# A nanobody against a DUF2218 domain-containing protein

The target is a DUF2218 domain-containing protein from Xanthobacteraceae.

Target sequence: MLQARAVFPTSSGSRYLQQLCKHWSHKFTVEFTPETGRIALGNDRVCRLEATPEHLVMVAEAPDAEALEHLEGVIVRHVQRFAFRENLDAVSWSAPQRN

Starting nanobody, numbered sequentially: EVQLVESGGGLVQPGGSLRLSCAASGRTASLFASGWFRQAPGQEREFVALIDFDEGDIDYSDSAKGRFTISRDNAKNTVYLQMNSLKPEDTGVYFCAARTKDKTGEAYWGQGTQVTVSS

Every structure and binding outcome here is a computed prediction, with nothing measured.

## The binder's CDR3 and CDR1

Trial 1. Suppose we make Asp102→Gly in CDR3. Is that an upgrade?

Prediction: Yes, and it becomes the baseline. Both residues only graze target Gly73 and Val76, but binder Gly105 gains a backbone hydrogen bond to target Gln80. Glycine's flexibility may help the loop settle.

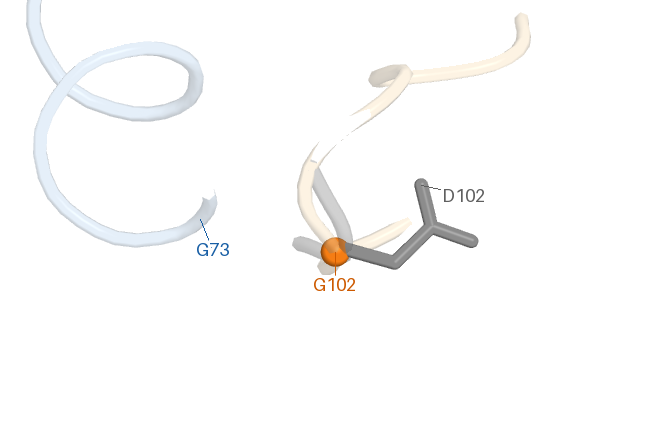
Asp102→Gly near target Gly73, with the old side chain gray, the new residue orange and the target blue. The close-ups each come from a single predicted structure, whose polar contacts are dashed; the text counts only contacts that most of the models share.

Trial 2. We need a binder at least as good as the baseline. Does Ser34→Ala in CDR1 clear that bar?

Prediction: Yes, it roughly matches, though it is not adopted. Either residue merely brushes target Phe84, so the hydroxyl seems to contribute little.

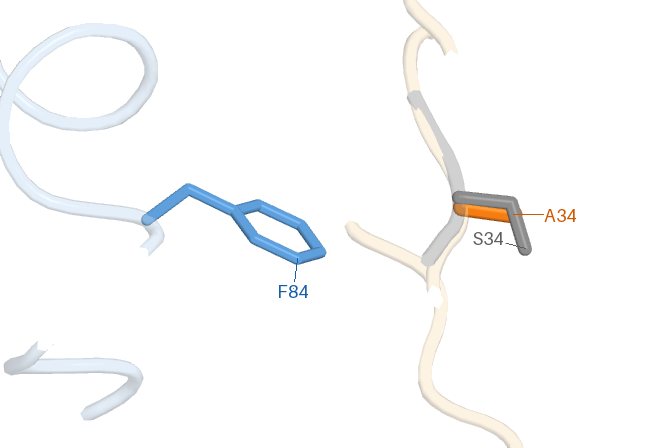
Ser34→Ala beside target Phe84.

Trial 3. Does Gly102→Ala in CDR3 change the binder's hold?

Prediction: Yes, it loosens. Alanine still grazes target Gly73 and Val76, but binder Gly105 loses its bond to target Gln80, and binder Arg99 switches its hydrogen bond from the backbone of target Asp89 to that of Asn87. Even a methyl group may reshape this loop.

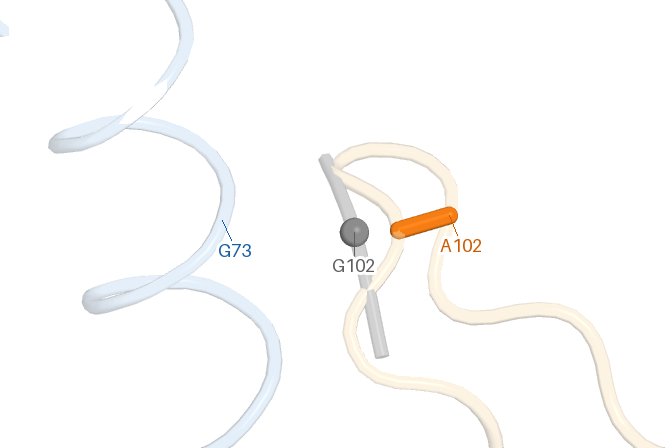
Gly102→Ala near target Gly73.

Trial 4. Would Gly105→Tyr in CDR3 be an upgrade?

Prediction: No, a large downgrade, with no reliable bound structure. Glycine's backbone bonds to target Gln80, and so close an approach probably leaves no room for a ring.

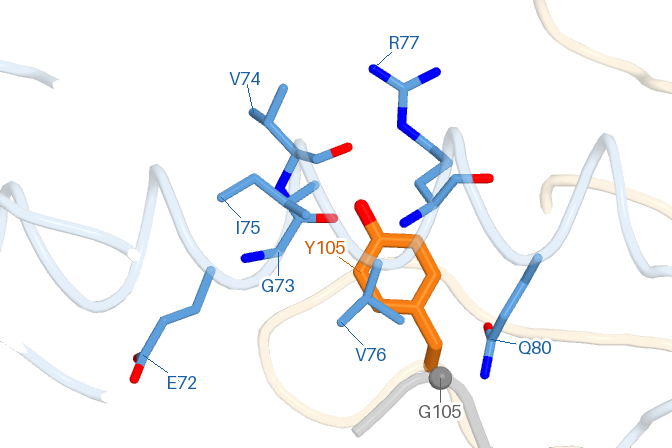
Gly105→Tyr overlaid on the baseline's pose, with target Glu72 through Arg77 and Gln80.

Trial 5. Does Gly102→Lys in CDR3 at least equal the baseline?

Prediction: No, it falls short. Lysine only skims target Gly73, and binder Arg99 loses its bond to the backbone of target Asp89. Aspartate, alanine and lysine all trail glycine, suggesting that room or flexibility matters more here than charge.

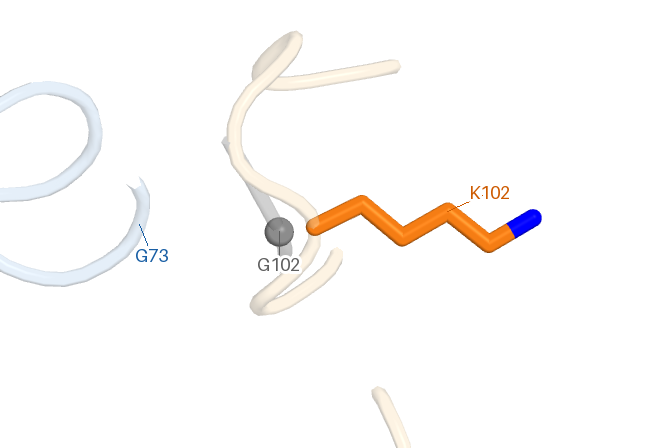
Gly102→Lys near target Gly73.

## CDR2, its neighboring loops and the target's helices

Trial 6. With Gly56→Asp in CDR2, does the binder hold on differently?

Prediction: Yes, it holds better, and this becomes the baseline. Neither residue contacts the target consistently, but binder Asp52 gains a salt bridge to target Arg77. The benefit may be indirect, through loop shape or added negative charge near the target's arginines.

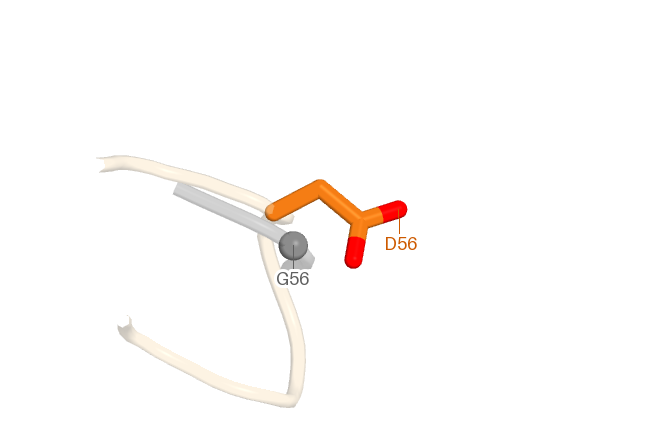
Gly56→Asp, with no target residue close enough to draw.

Trial 7. Suppose we combine Glu55→Trp in CDR2 with Arg99→Leu and Thr104→Ser in CDR3. Is that an upgrade?

Prediction: Yes, and all three carry forward. Glu55 had no lasting contact, whereas tryptophan nestles against target His23, His78, Arg81 and Phe82. Leu99 keeps arginine's packing against target Gln80, Phe84 and Leu88 without its hydrogen bonds. Ser104 retains the backbone pairing with target Val91 but drops a bond to Gln80, and binder Ala33 comes away from target Phe84. New aromatic packing plausibly outweighs these losses, though no mutation is tested alone.

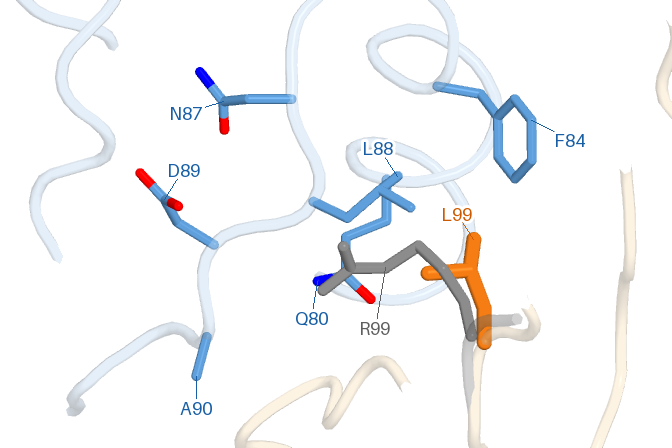
Arg99→Leu with target Gln80, Phe84 and Asn87 through Ala90.

Trial 8. Does Asp54→Arg in CDR2 meet the baseline's standard?

Prediction: No, it falls far short, and no dependable pose emerges. Aspartate forms a salt bridge with target Arg77, so reversing the charge probably turns attraction into repulsion.

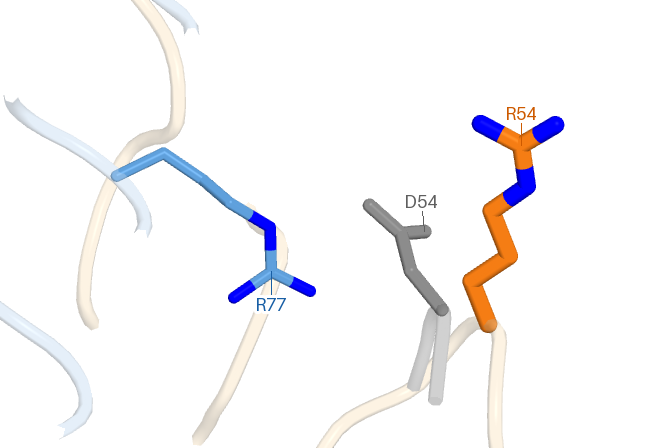
Asp54→Arg overlaid on the baseline's pose, with target Arg77.

Trial 9. Do Phe32→Gln in CDR1, Asp57→Trp in CDR2 and Lys103→Val in CDR3 together alter the hold?

Prediction: Yes, it weakens. Position 32 trades packing against target Arg77 for hydrogen bonds to Gln80 and Arg81. Position 57 gives up a salt bridge with target Arg81 to lie against Gln19, Arg81, Phe82 and Arg85. Lys103 had packed against target Glu69, Glu72 and Trp93, with a salt bridge to Glu72 and a backbone bond to Trp93; valine instead meets Arg77 and Gln80.

The binder shifts, pulling its Phe47 and Leu50 off target Phe84. The new contacts apparently cannot replace the old anchors, but no single mutation can be blamed.

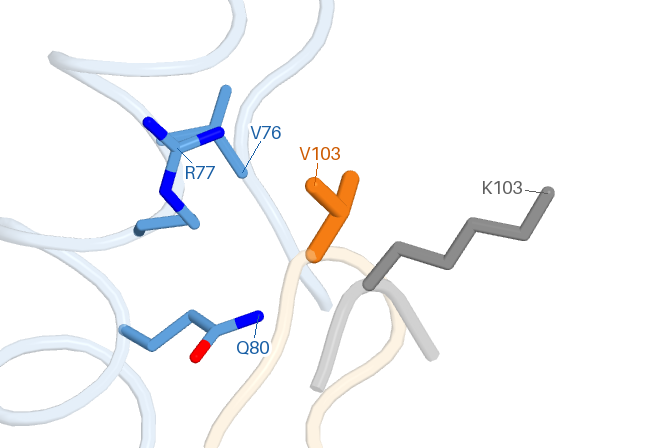
Lys103→Val with target Val76, Arg77 and Gln80, the old binder overlaid on the new pose.

## Around the target's Phe84 and arginines

Trial 10. Would Gly35→Met in CDR1, Asp57→Glu in CDR2 and Gly102→Ser in CDR3 make an upgrade?

Prediction: No, a downgrade. Methionine packs against target Phe84 and Leu88, where glycine hardly reached Phe84. Glu57 preserves the salt bridge to target Arg81, and Ser102 grazes only Gly73. However, binder Leu99 loses packing with target Phe84, as does binder Asp52 with target Arg81. Methionine may crowd its neighbors, and losing Gly102 has been costly before.

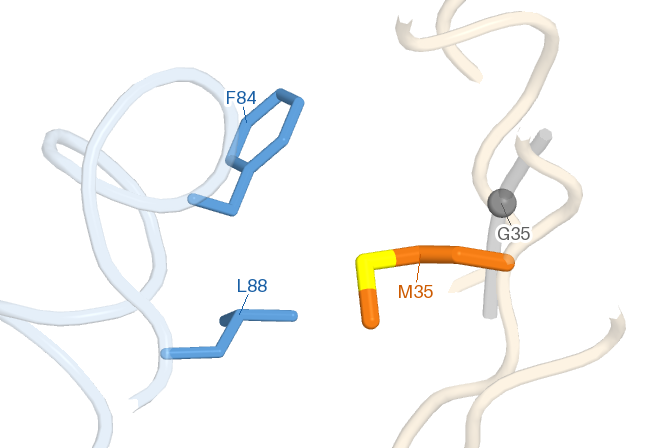
Gly35→Met with target Phe84 and Leu88.

Trial 11. Can Asp52→Trp in CDR2 keep up with the baseline?

Prediction: No, it falls far behind, with no convincing complex. Aspartate both packs against target Arg81 and pairs with its charge. Tryptophan removes that pairing and is probably too bulky.

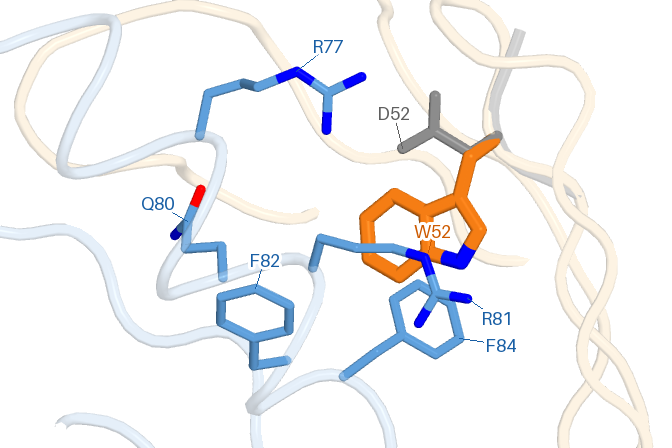
Asp52→Trp overlaid on the baseline's pose, with target Arg77, Gln80, Arg81, Phe82 and Phe84.

Trial 12. Do Asp54→Glu and Trp55→Leu in CDR2, plus Ala107→Gly in CDR3, change the grip?

Prediction: Yes, it slackens. Glu54 keeps the salt bridge to target Arg77, and position 107 still just brushes target Leu88. Leucine, though, abandons tryptophan's packing against target His23, His78, Arg81 and Phe82 and only skims Arg77. That loss is the likeliest cause, although it is not isolated.

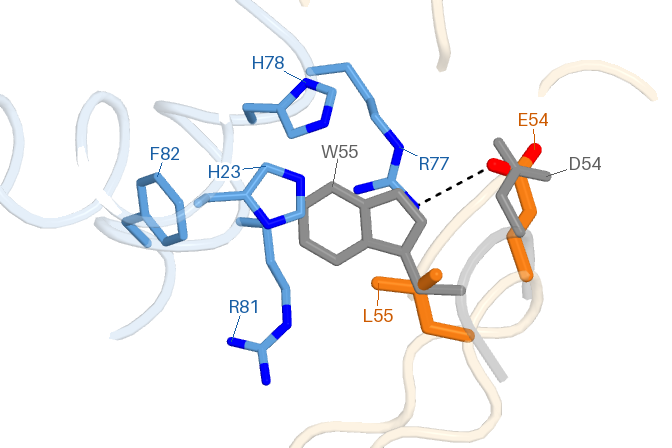
Trp55→Leu and Asp54→Glu with target His23, Arg77, His78, Arg81 and Phe82.

Trial 13. Suppose we introduce Phe32→Ser in CDR1, Trp55→Ser in CDR2 and Gly105→Pro in CDR3. Is binding upgraded?

Prediction: No, it is sharply downgraded, and the binder cannot be reliably placed. The serines remove the rings that rest against target Arg77 and the His23 patch. Proline restricts a backbone that bonded to target Gln80. Any of these could contribute.

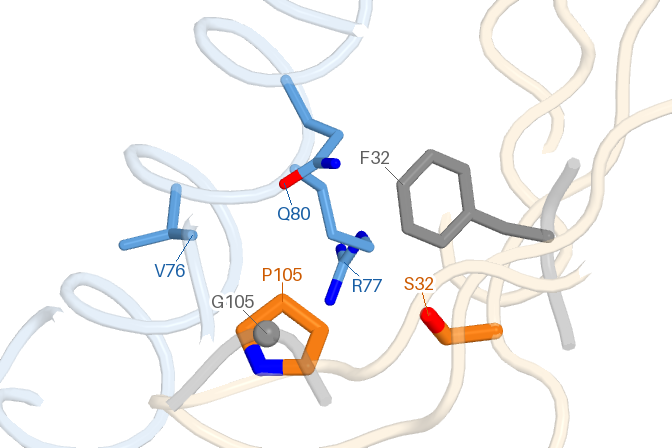
Gly105→Pro and Phe32→Ser with target Val76, Arg77 and Gln80.

Trial 14. Does Ala29→Ser in CDR1, with Leu99→Lys and Ser104→Gly in CDR3, clear the baseline's bar?

Prediction: No, it misses widely, leaving no trustworthy pose. Ala29 has no regular contact, Leu99 packs against target Gln80, Phe84 and Leu88, and Ser104 pairs with the backbone of target Val91. Lysine may suit that greasy patch poorly, but arginine was tolerated there, so charge alone is not the explanation. Glycine might also loosen the backbone pairing.

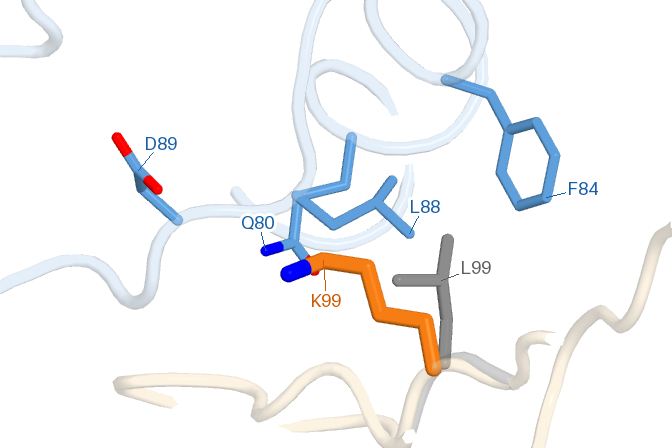
Leu99→Lys overlaid on the baseline's pose, with target Gln80, Phe84, Leu88 and Asp89.

Trial 15. Does the binder hold on differently with Asp54→Ser in CDR2?

Prediction: Yes, it loses some hold. The salt bridge to target Arg77 becomes a hydrogen bond. Aspartate leads serine, and arginine trails far behind, consistent with a preference for negative charge here.

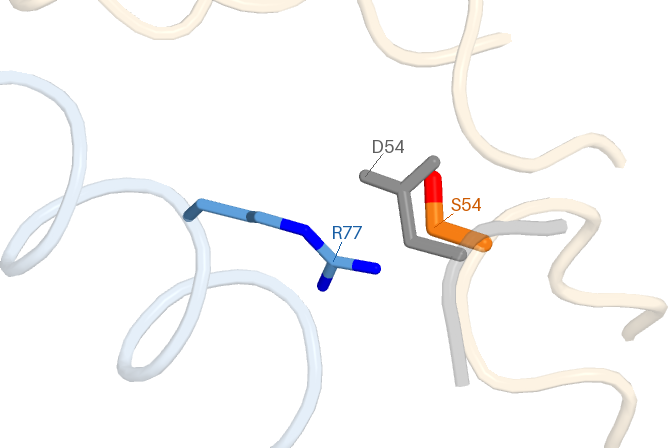
Asp54→Ser with target Arg77.

Trial 16. Would Asp59→Tyr in CDR2 be an upgrade?

Prediction: No, a large downgrade. Tyrosine packs against target Phe84 but forfeits the salt bridge to Arg85. Binder Asp52 and Trp55 also lose packing with target Arg81 and Phe82, respectively. The charge pair may help position the whole loop.

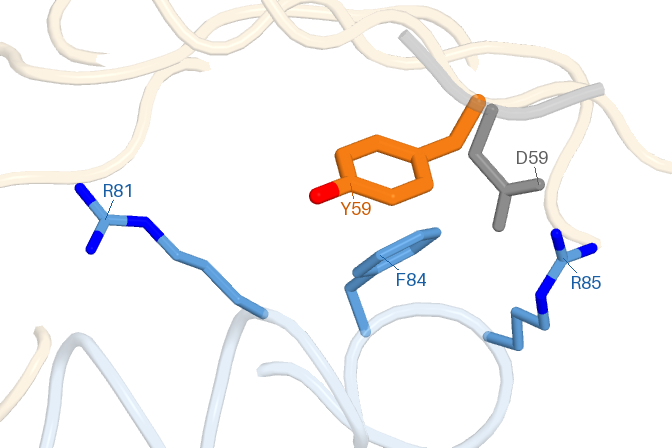
Asp59→Tyr with target Arg81, Phe84 and Arg85.

Trial 17. Is Ala33→Ile in CDR1 at least as good as the baseline?

Prediction: Yes, it surpasses it and is kept. Alanine made no stable contact, while isoleucine reaches target Arg81 and Phe84. Filling this gap seems to outweigh the loss of binder Asp54's salt bridge to target Arg77.

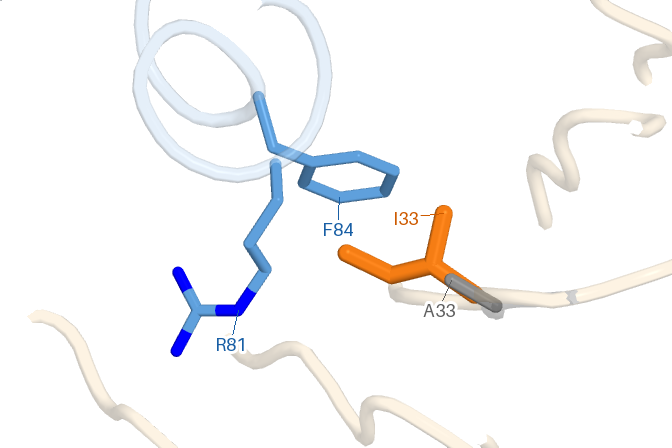
Ala33→Ile with target Arg81 and Phe84.

## What this target wants

The best design carries Ala33→Ile, Glu55→Trp, Gly56→Asp, Arg99→Leu, Asp102→Gly and Thr104→Ser. Its interface is modelled with confidence, and it is predicted to bind far better than the starting nanobody.

Final sequence: EVQLVESGGGLVQPGGSLRLSCAASGRTASLFISGWFRQAPGQEREFVALIDFDWDDIDYSDSAKGRFTISRDNAKNTVYLQMNSLKPEDTGVYFCAALTKGKSGEAYWGQGTQVTVSS

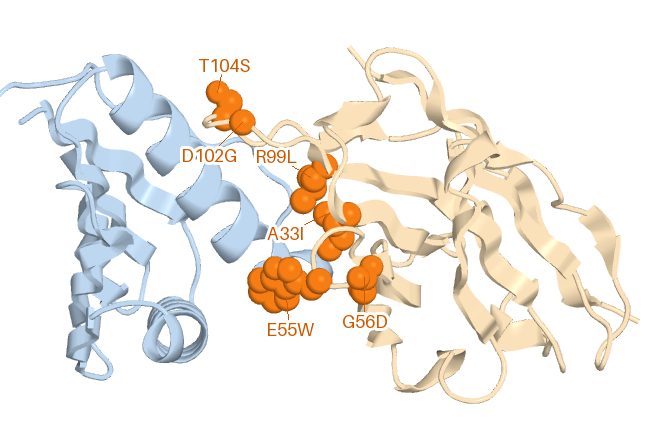
The final complex, with the target pale blue, the binder pale orange and the changed side chains as orange spheres.

The predictions favor hydrophobic cover for target Phe84 and Leu88, supplied by binder Ile33, Leu50 and Leu99 and the framework's Phe37, Phe47 and Trp109. They also favor a large aromatic at binder position 55, against target His23, His78, Arg81 and Phe82.

The target's arginines call for an acidic CDR2: binder Asp52 and Asp57 pair with target Arg81, and binder Asp59 with target Arg85. Binder Asp56 appears to help indirectly. Binder Asp54 is preferred near target Arg77, although the final design does without that salt bridge.

In CDR3, the predictions favor glycine at 102 and 105. The best design also keeps binder Lys103 against target Glu69, Glu72 and Trp93, and the backbone bonds from binder 104 and 105 to target Val91 and Gln80.

Avoid positive charge at binder position 54, bulky rings at 52, 59 or 105, and side chains at 102. Added packing is predicted to pay where it fills unused space, and tends to fail where it displaces a salt bridge to target Arg81 or Arg85.